A tryptophan, set in a loop between a leucine and a histidine, is the most distinctive residue of this site on the DUF4873 domain-containing protein from Streptomyces. The binder is an antibody Fv. All structures and effects on binding described here are computed, not measured.

Target sequence: MSSIPPPQQSSASPDVVDADEDRDEHADQEDAAGYSGLATLLVEGQERPVEVVLRGTFQPIDGLFHWYGRIAGDPELVTLCGGKRVSARIRTPQGEAQGELSDPDLWHRYRITGTSTPPFRVAGPYDPPSVT

Starting antibody: VH: EVQLVESGAEVKKPGSSVKVSCKASGDSLSTYTISWVRQAPGQGLEWMGGILPILGLTNYAQKFQGRVTITADESTSTAYMELSSLRSEDTAVYYCARDDGSFPLSSSDPYGMDVWGQGTTVTVSS VL: QSALTQPASVSGSLGQSVTISCTGSSSINRDDFIVSWYQQHPGKAPNLMIYDTNRASGVSNRFSGSKSGNTASLTISGLQAEDEADYYCSSIDNNGQRVFGGGTKLTVL

Structure prediction before any mutation:
Amino acid sequence: MSSIPPPQQSSASPDVVDADEDRDEHADQEDAAGYSGLATLLVEGQERPVEVVLRGTFQPIDGLFHWYGRIAGDPELVTLCGGKRVSARIRTPQGEAQGELSDPDLWHRYRITGTSTPPFRVAGPYDPPSVT
Amino acid sequence: EVQLVESGAEVKKPGSSVKVSCKASGDSLSTYTISWVRQAPGQGLEWMGGILPILGLTNYAQKFQGRVTITADESTSTAYMELSSLRSEDTAVYYCARDDGSFPLSSSDPYGMDVWGQGTTVTVSS
Amino acid sequence: QSALTQPASVSGSLGQSVTISCTGSSSINRDDFIVSWYQQHPGKAPNLMIYDTNRASGVSNRFSGSKSGNTASLTISGLQAEDEADYYCSSIDNNGQRVFGGGTKLTVL
């Protein structure tokens, strides 16, 4: 029991182990980490609810953790930012980080990227094992 | 209500080009993507590419990169798909479609290809 | 090779249910796997039936969509003769390109 889910408020179903049928979280992922769900994007002086899929990995070549993903299609966000590369902060239930929006696609999905501390919790070798 | 009306059937020789038009009525082209999808006889649907006019953004499927050009004229609400260096395997029905990929959280409109043109048959015969 | 895999054909008797699967490859995967389903009768343009898990406007409640992991499913209950058609799933891949499954021919027996 090393980490606790951030929004744990009650005696949620602690005996519920969602079927660990998905092995991507175990053997086949070396440094993979991520977050999928609702987030708050702080961009162009506004806070906007968005849905994101984020991933990240440590890159030995530059020694930094890189995180990246796509923001679900958001025509108003793309219009607000003019389809251009812009700085933004993104806040999830697990953390907040500075990133950069870029490369919107045909379906109004901006890419978001960043380095160093991601906006989500990363389990693994560089997480402290004890919580106090 | 949006409708998409495509140009008429074409018969082409190998090595030539074809340009299919797709005119939108009932709405502007500027805010949604027009995708082009083709279907060879007896085959499945194949996405060729699309254009999002408000961003001036195009994207083409790898298979057609270098042979396809997709454009839009917002003043006439018309999109165009031009396919060059035609071969016999380019014989197909060519559809245009309104392609909205907005996720429901950020939009109340459904996403997907909800309006289709009637299709343009292009025959490439030697 | 295909980014989306569908069975080539399925069949069912009038009044029964069938399910058509659509499985995404690693080039589509992720927690944002969103699939739309299209019905196509011979000689006609495709028609949007399902977007993600919602029915498109005017589509019978006999059609439903679901998903689990990287597999989406279209279920048609109470099969009728007019349901005999080709069905395609579609999604947007990691490179921002739309892709289609190979299509499934539904035969109503």

Numbering is sequential along each chain. Antibody residues are marked VH or VL, and unmarked residues belong to the target. At the start, target L106 lies among VH T33, W47, L52, L57 and N59, while target W107 meets VH W47 and D99 and VL I92 and R98. Each mutant is built from and compared with the current lead, initially this antibody.

VH G50->N is predicted to bind much more weakly. This CDR-H2 glycine just brushes L106, and the mutant cannot be placed reliably on the target. There is probably little room for a side chain beside the leucine.

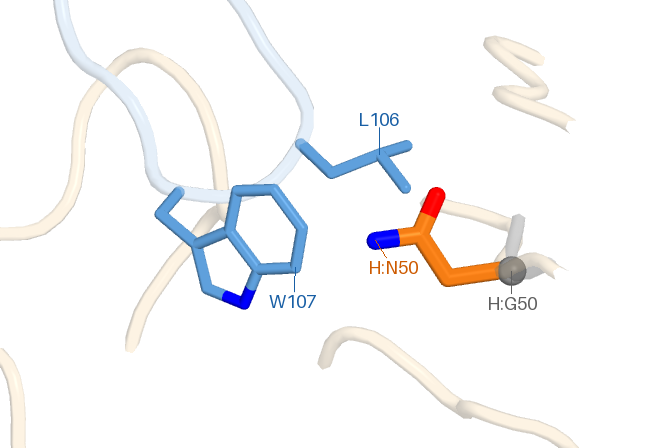
VH G50->N is overlaid on the earlier pose near L106 and W107, with the old residue gray, the new one orange and the target's residues blue. The close-ups each come from a single predicted structure, whose polar contacts are dashed; the text goes by what most predictions agree on, which may be fewer bonds.

With VH G50->D, the predicted effect is strongly negative. Again no dependable binding geometry emerges. Since neutral and charged replacements both fare badly, crowding is a likelier cause than charge alone.

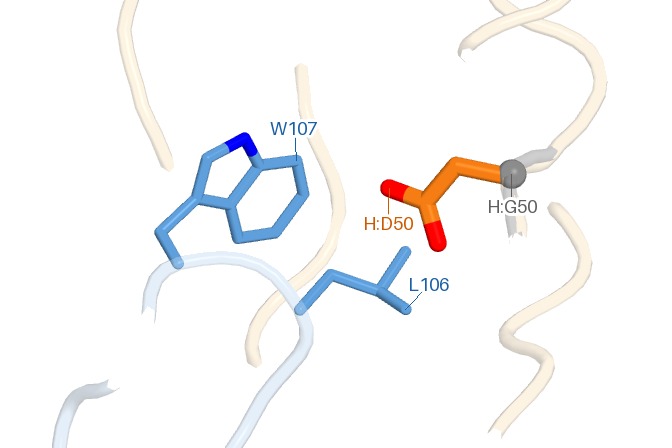
VH G50->D is overlaid on the earlier pose beside target L106 and W107.

VL I92->Y is expected to reduce affinity. The CDR-L3 isoleucine rests against W107, a natural pairing of an aliphatic group with an indole. Tyrosine may be too bulky here, though its placement is uncertain.

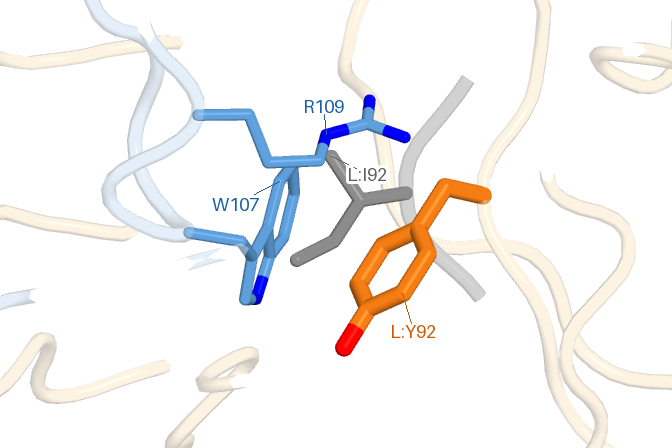
VL I92->Y is shown with target W107 and R109.

VH L52->H is predicted to bind far more weakly. The CDR-H2 leucine lies against both L106 and H108, while the mutant has no trustworthy pose. A flat, polar imidazole presumably substitutes poorly for this hydrophobic packing.

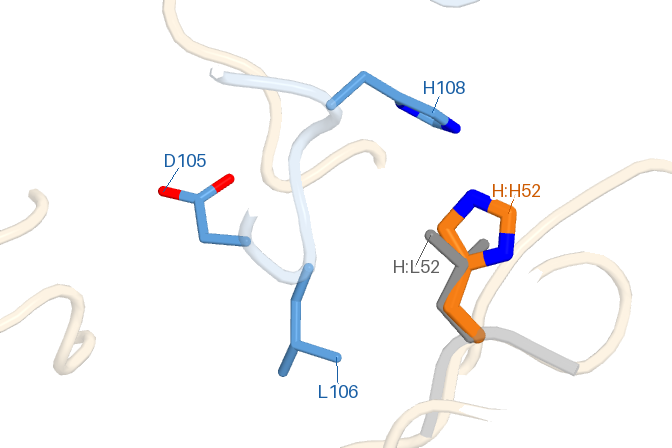
VH L52->H is laid onto the earlier pose with target D105, L106 and H108.

VH F103->E together with VL R30->I leaves predicted binding about the same, and neither change is kept. The CDR-H3 phenylalanine contacts E51 and A72 and shares a backbone hydrogen bond with G73, whereas glutamate only grazes G73. VL position 30 has no consistent contact in either form. The antibody shifts and VL D32 gains a salt bridge with R55, which may offset the lost packing.

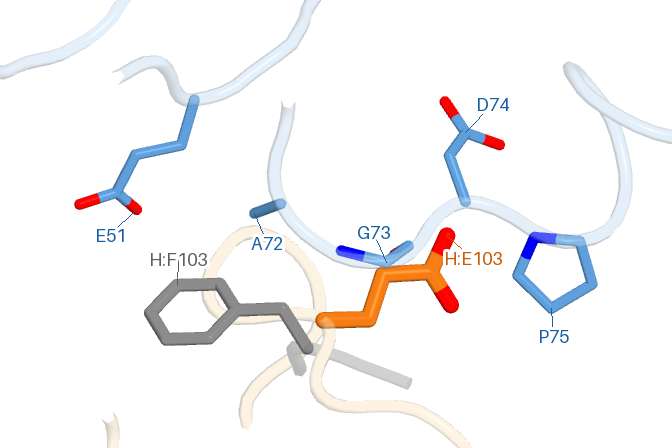
VH F103->E appears with target E51, A72, G73, D74 and P75.

The mutant combining VL N29->E and VL Q97->R is predicted to bind more tightly and becomes the current lead. VL position 29, in CDR-L1, has no steady partner before or after, and VL position 97, in CDR-L3, still only skims W107. The pose moves, and VH L55 loses its packing against P104. These contacts do not explain the gain, and neither change can be credited alone.

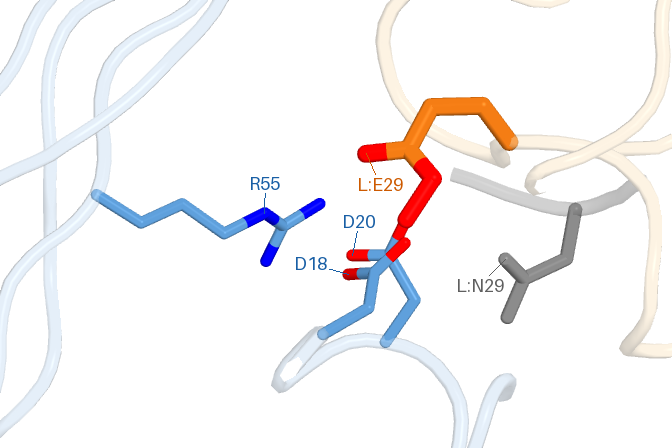
VL N29->E is shown with target D18, D20 and R55, the old binder laid onto the new pose.

Pairing VL D31->A with VL N94->K is expected to reduce affinity sharply. The CDR-L1 aspartate lies against V53 and forms a salt bridge with R55; alanine merely brushes S36 and V53. In CDR-L3, the asparagine's faint contact with R111 disappears with lysine, and VH L55 leaves G83 as the pose shifts. Removing an acid and adding a base near target arginines could both be costly.

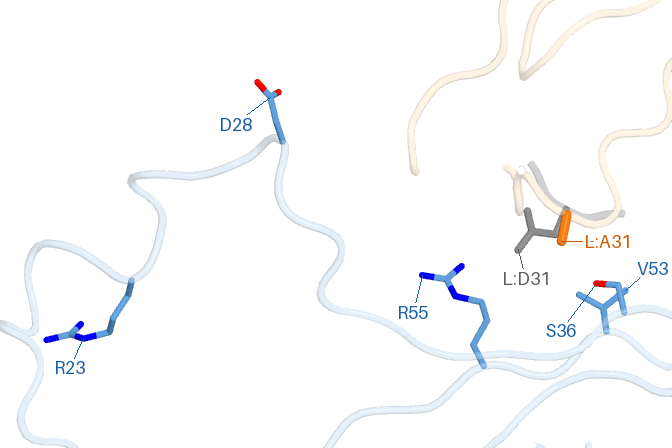
VL D31->A appears with target R23, D28, S36, V53 and R55.

For VH G50->N with VH D100->E, the predicted effect is strongly negative. The glycine lightly touches L106, and the CDR-H3 aspartate grazes W107 and H108; the mutant gives no reliable complex. Because VH G50->N was already damaging alone, this says little about the glutamate.

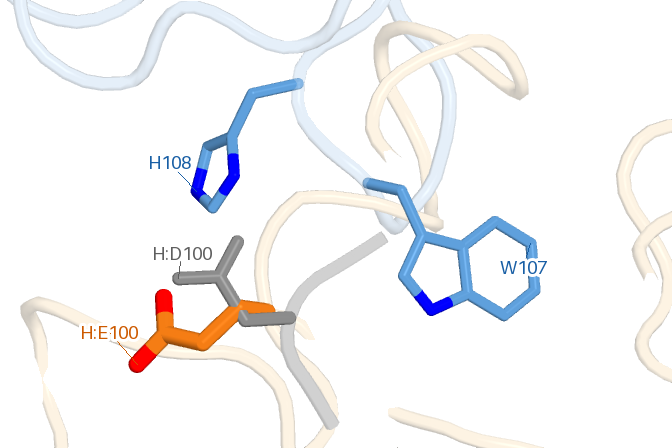
VH D100->E is overlaid on the earlier pose near target W107 and H108.

VH L29->I is expected to enhance affinity and is carried forward. Neither side chain at this CDR-H1 position holds a contact with the target. The pose adjusts, and VH L55 loses contact with G83. Beta-branched isoleucine might settle the loop differently, but the contacts offer no direct explanation.

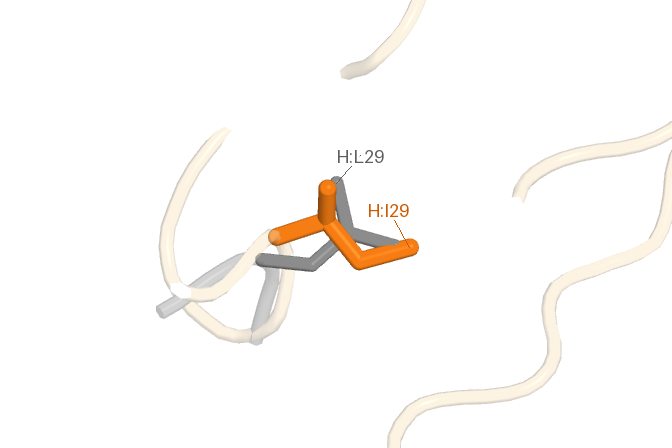
VH L29->I is shown with no target residue near enough to draw.

VL R98->D is predicted to bind much more weakly. The CDR-L3 arginine lies against W107, where its long chain and cationic tip suit an aromatic ring. Short, anionic aspartate probably cannot do the same job, and the mutant's pose is unresolved.

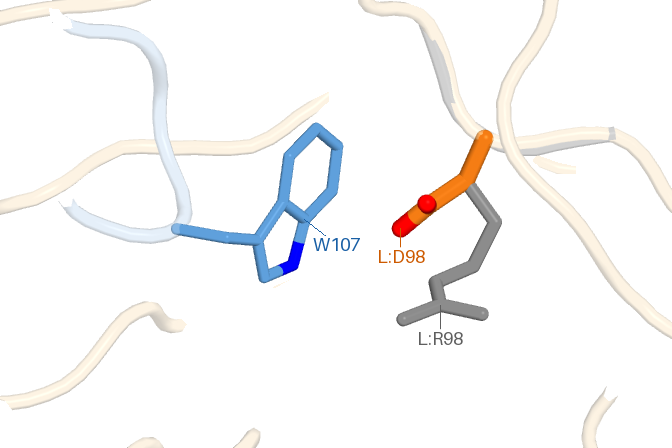
VL R98->D is laid onto the earlier pose beside target W107.

The predicted effect of VL G96->D is positive, making this mutant the current lead. Where the CDR-L3 glycine only brushed W107, aspartate forms salt bridges with R70, R109 and R111. It also sits against the like-charged D105, but the arginines apparently outweigh that repulsion. In the shifted pose, VH W47 gains packing with W107, while VH L105 loses it with P49.

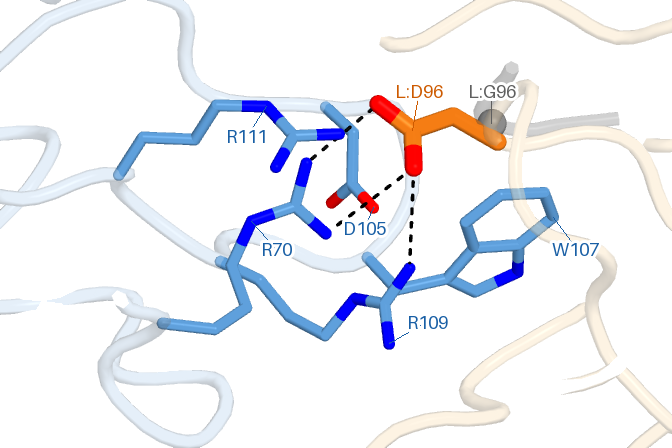
VL G96->D is shown among target R70, D105, W107, R109 and R111.

Together, VH T33->H and VL I92->D are expected to reduce affinity greatly. The CDR-H1 threonine contacts L106 and hydrogen-bonds to its backbone, and the isoleucine supports W107. No convincing pose remains. Either a bulky ring by the backbone or a charge by the indole could be responsible.

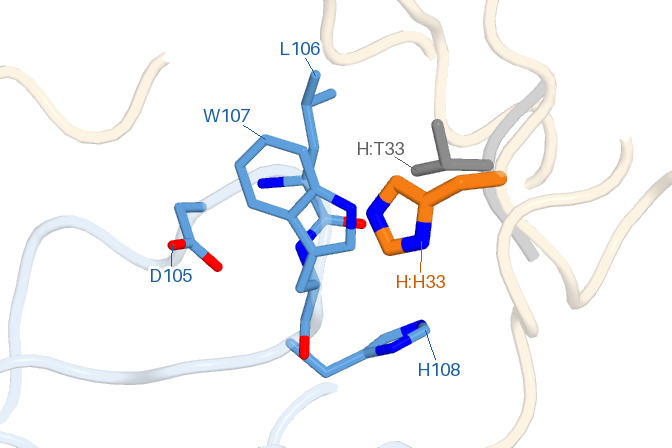
VH T33->H is overlaid on the earlier pose with target D105, L106, W107 and H108.

VH D99->V has a strongly negative predicted effect. This CDR-H3 aspartate rests against W107 and hydrogen-bonds to it. Valine's side chain cannot accept a hydrogen bond, which may be why the mutant finds no well-defined position on the target.

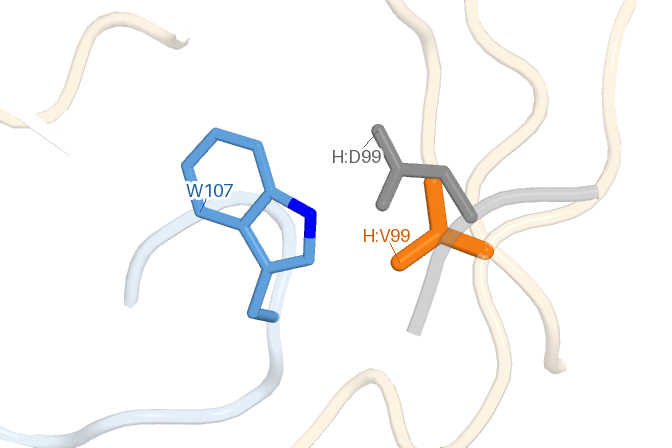
VH D99->V is laid onto the earlier pose next to target W107.

VH T31->N is predicted to bind about as tightly as the current lead and is not adopted. Although the pose shifts, this CDR-H1 position keeps its backbone hydrogen bond to H108. A main-chain contact plausibly depends little on which small polar side chain is present.

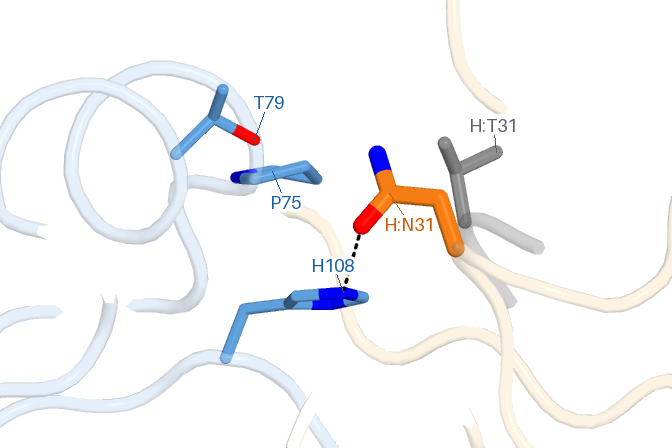
VH T31->N appears with target P75, T79 and H108.

For VL R97->L, the predicted effect is neutral, so arginine stays. The pose moves, but both residues only skim W107. A positive charge therefore seems unnecessary here, at least in this background.

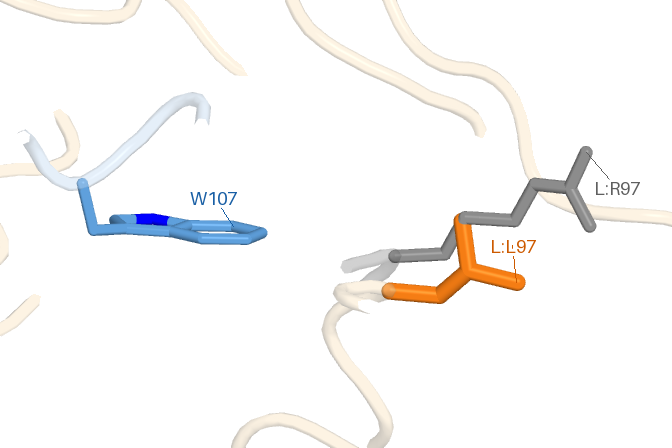
VL R97->L is shown beside target W107.

VH D100->F is expected to reduce affinity substantially. Both side chains make only glancing contact with W107, but the antibody shifts, separating VH L55 from P104 and breaking the salt bridge between VL D96 and R111. The large ring may act indirectly, by rearranging CDR-H3.

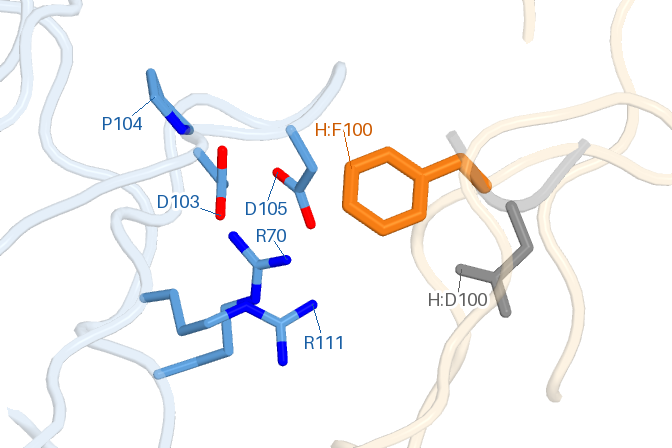
VH D100->F is shown with target R70, D103, P104, D105 and R111, the old binder laid onto the new pose.

The best design overall carries VH L29->I with VL N29->E, VL G96->D and VL Q97->R. It is predicted to bind much more tightly than the start, and its interface is modelled with moderate confidence.

Final antibody: VH: EVQLVESGAEVKKPGSSVKVSCKASGDSISTYTISWVRQAPGQGLEWMGGILPILGLTNYAQKFQGRVTITADESTSTAYMELSSLRSEDTAVYYCARDDGSFPLSSSDPYGMDVWGQGTTVTVSS VL: QSALTQPASVSGSLGQSVTISCTGSSSIERDDFIVSWYQQHPGKAPNLMIYDTNRASGVSNRFSGSKSGNTASLTISGLQAEDEADYYCSSIDNNDRRVFGGGTKLTVL

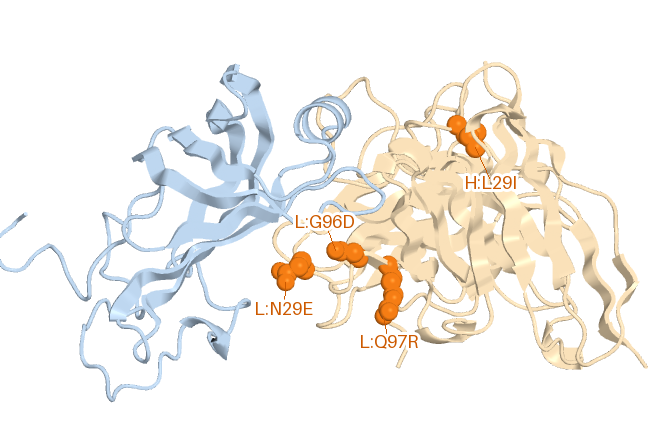
The whole final complex shows the target in pale blue, the binder in pale orange and side chains that differ from the start as orange spheres.

The predictions favor a binder that fits closely around target L106 and W107. For the leucine, that means hydrophobic packing from VH W47, L52 and L57, a hydrogen bond from VH T33, and the space left by VH G50. For the tryptophan, it means a hydrogen-bond acceptor at VH D99, an aliphatic side chain at VL I92 and the long cationic one at VL R98.

Around this core, the predictions favor acids facing the target's arginines: VL D96 meets R70, R109 and R111, while VL E29 and VL D31 both pair with R55 in the final model. Isoleucine is preferred to leucine at VH 29, and VH 31 and VL 97 show some tolerance. The changes to avoid are added bulk at VH 50 or VL 92, a polar ring at VH 52, a large aromatic at VH 100, loss of the acceptor at VH 99 and charge reversal at VL 98.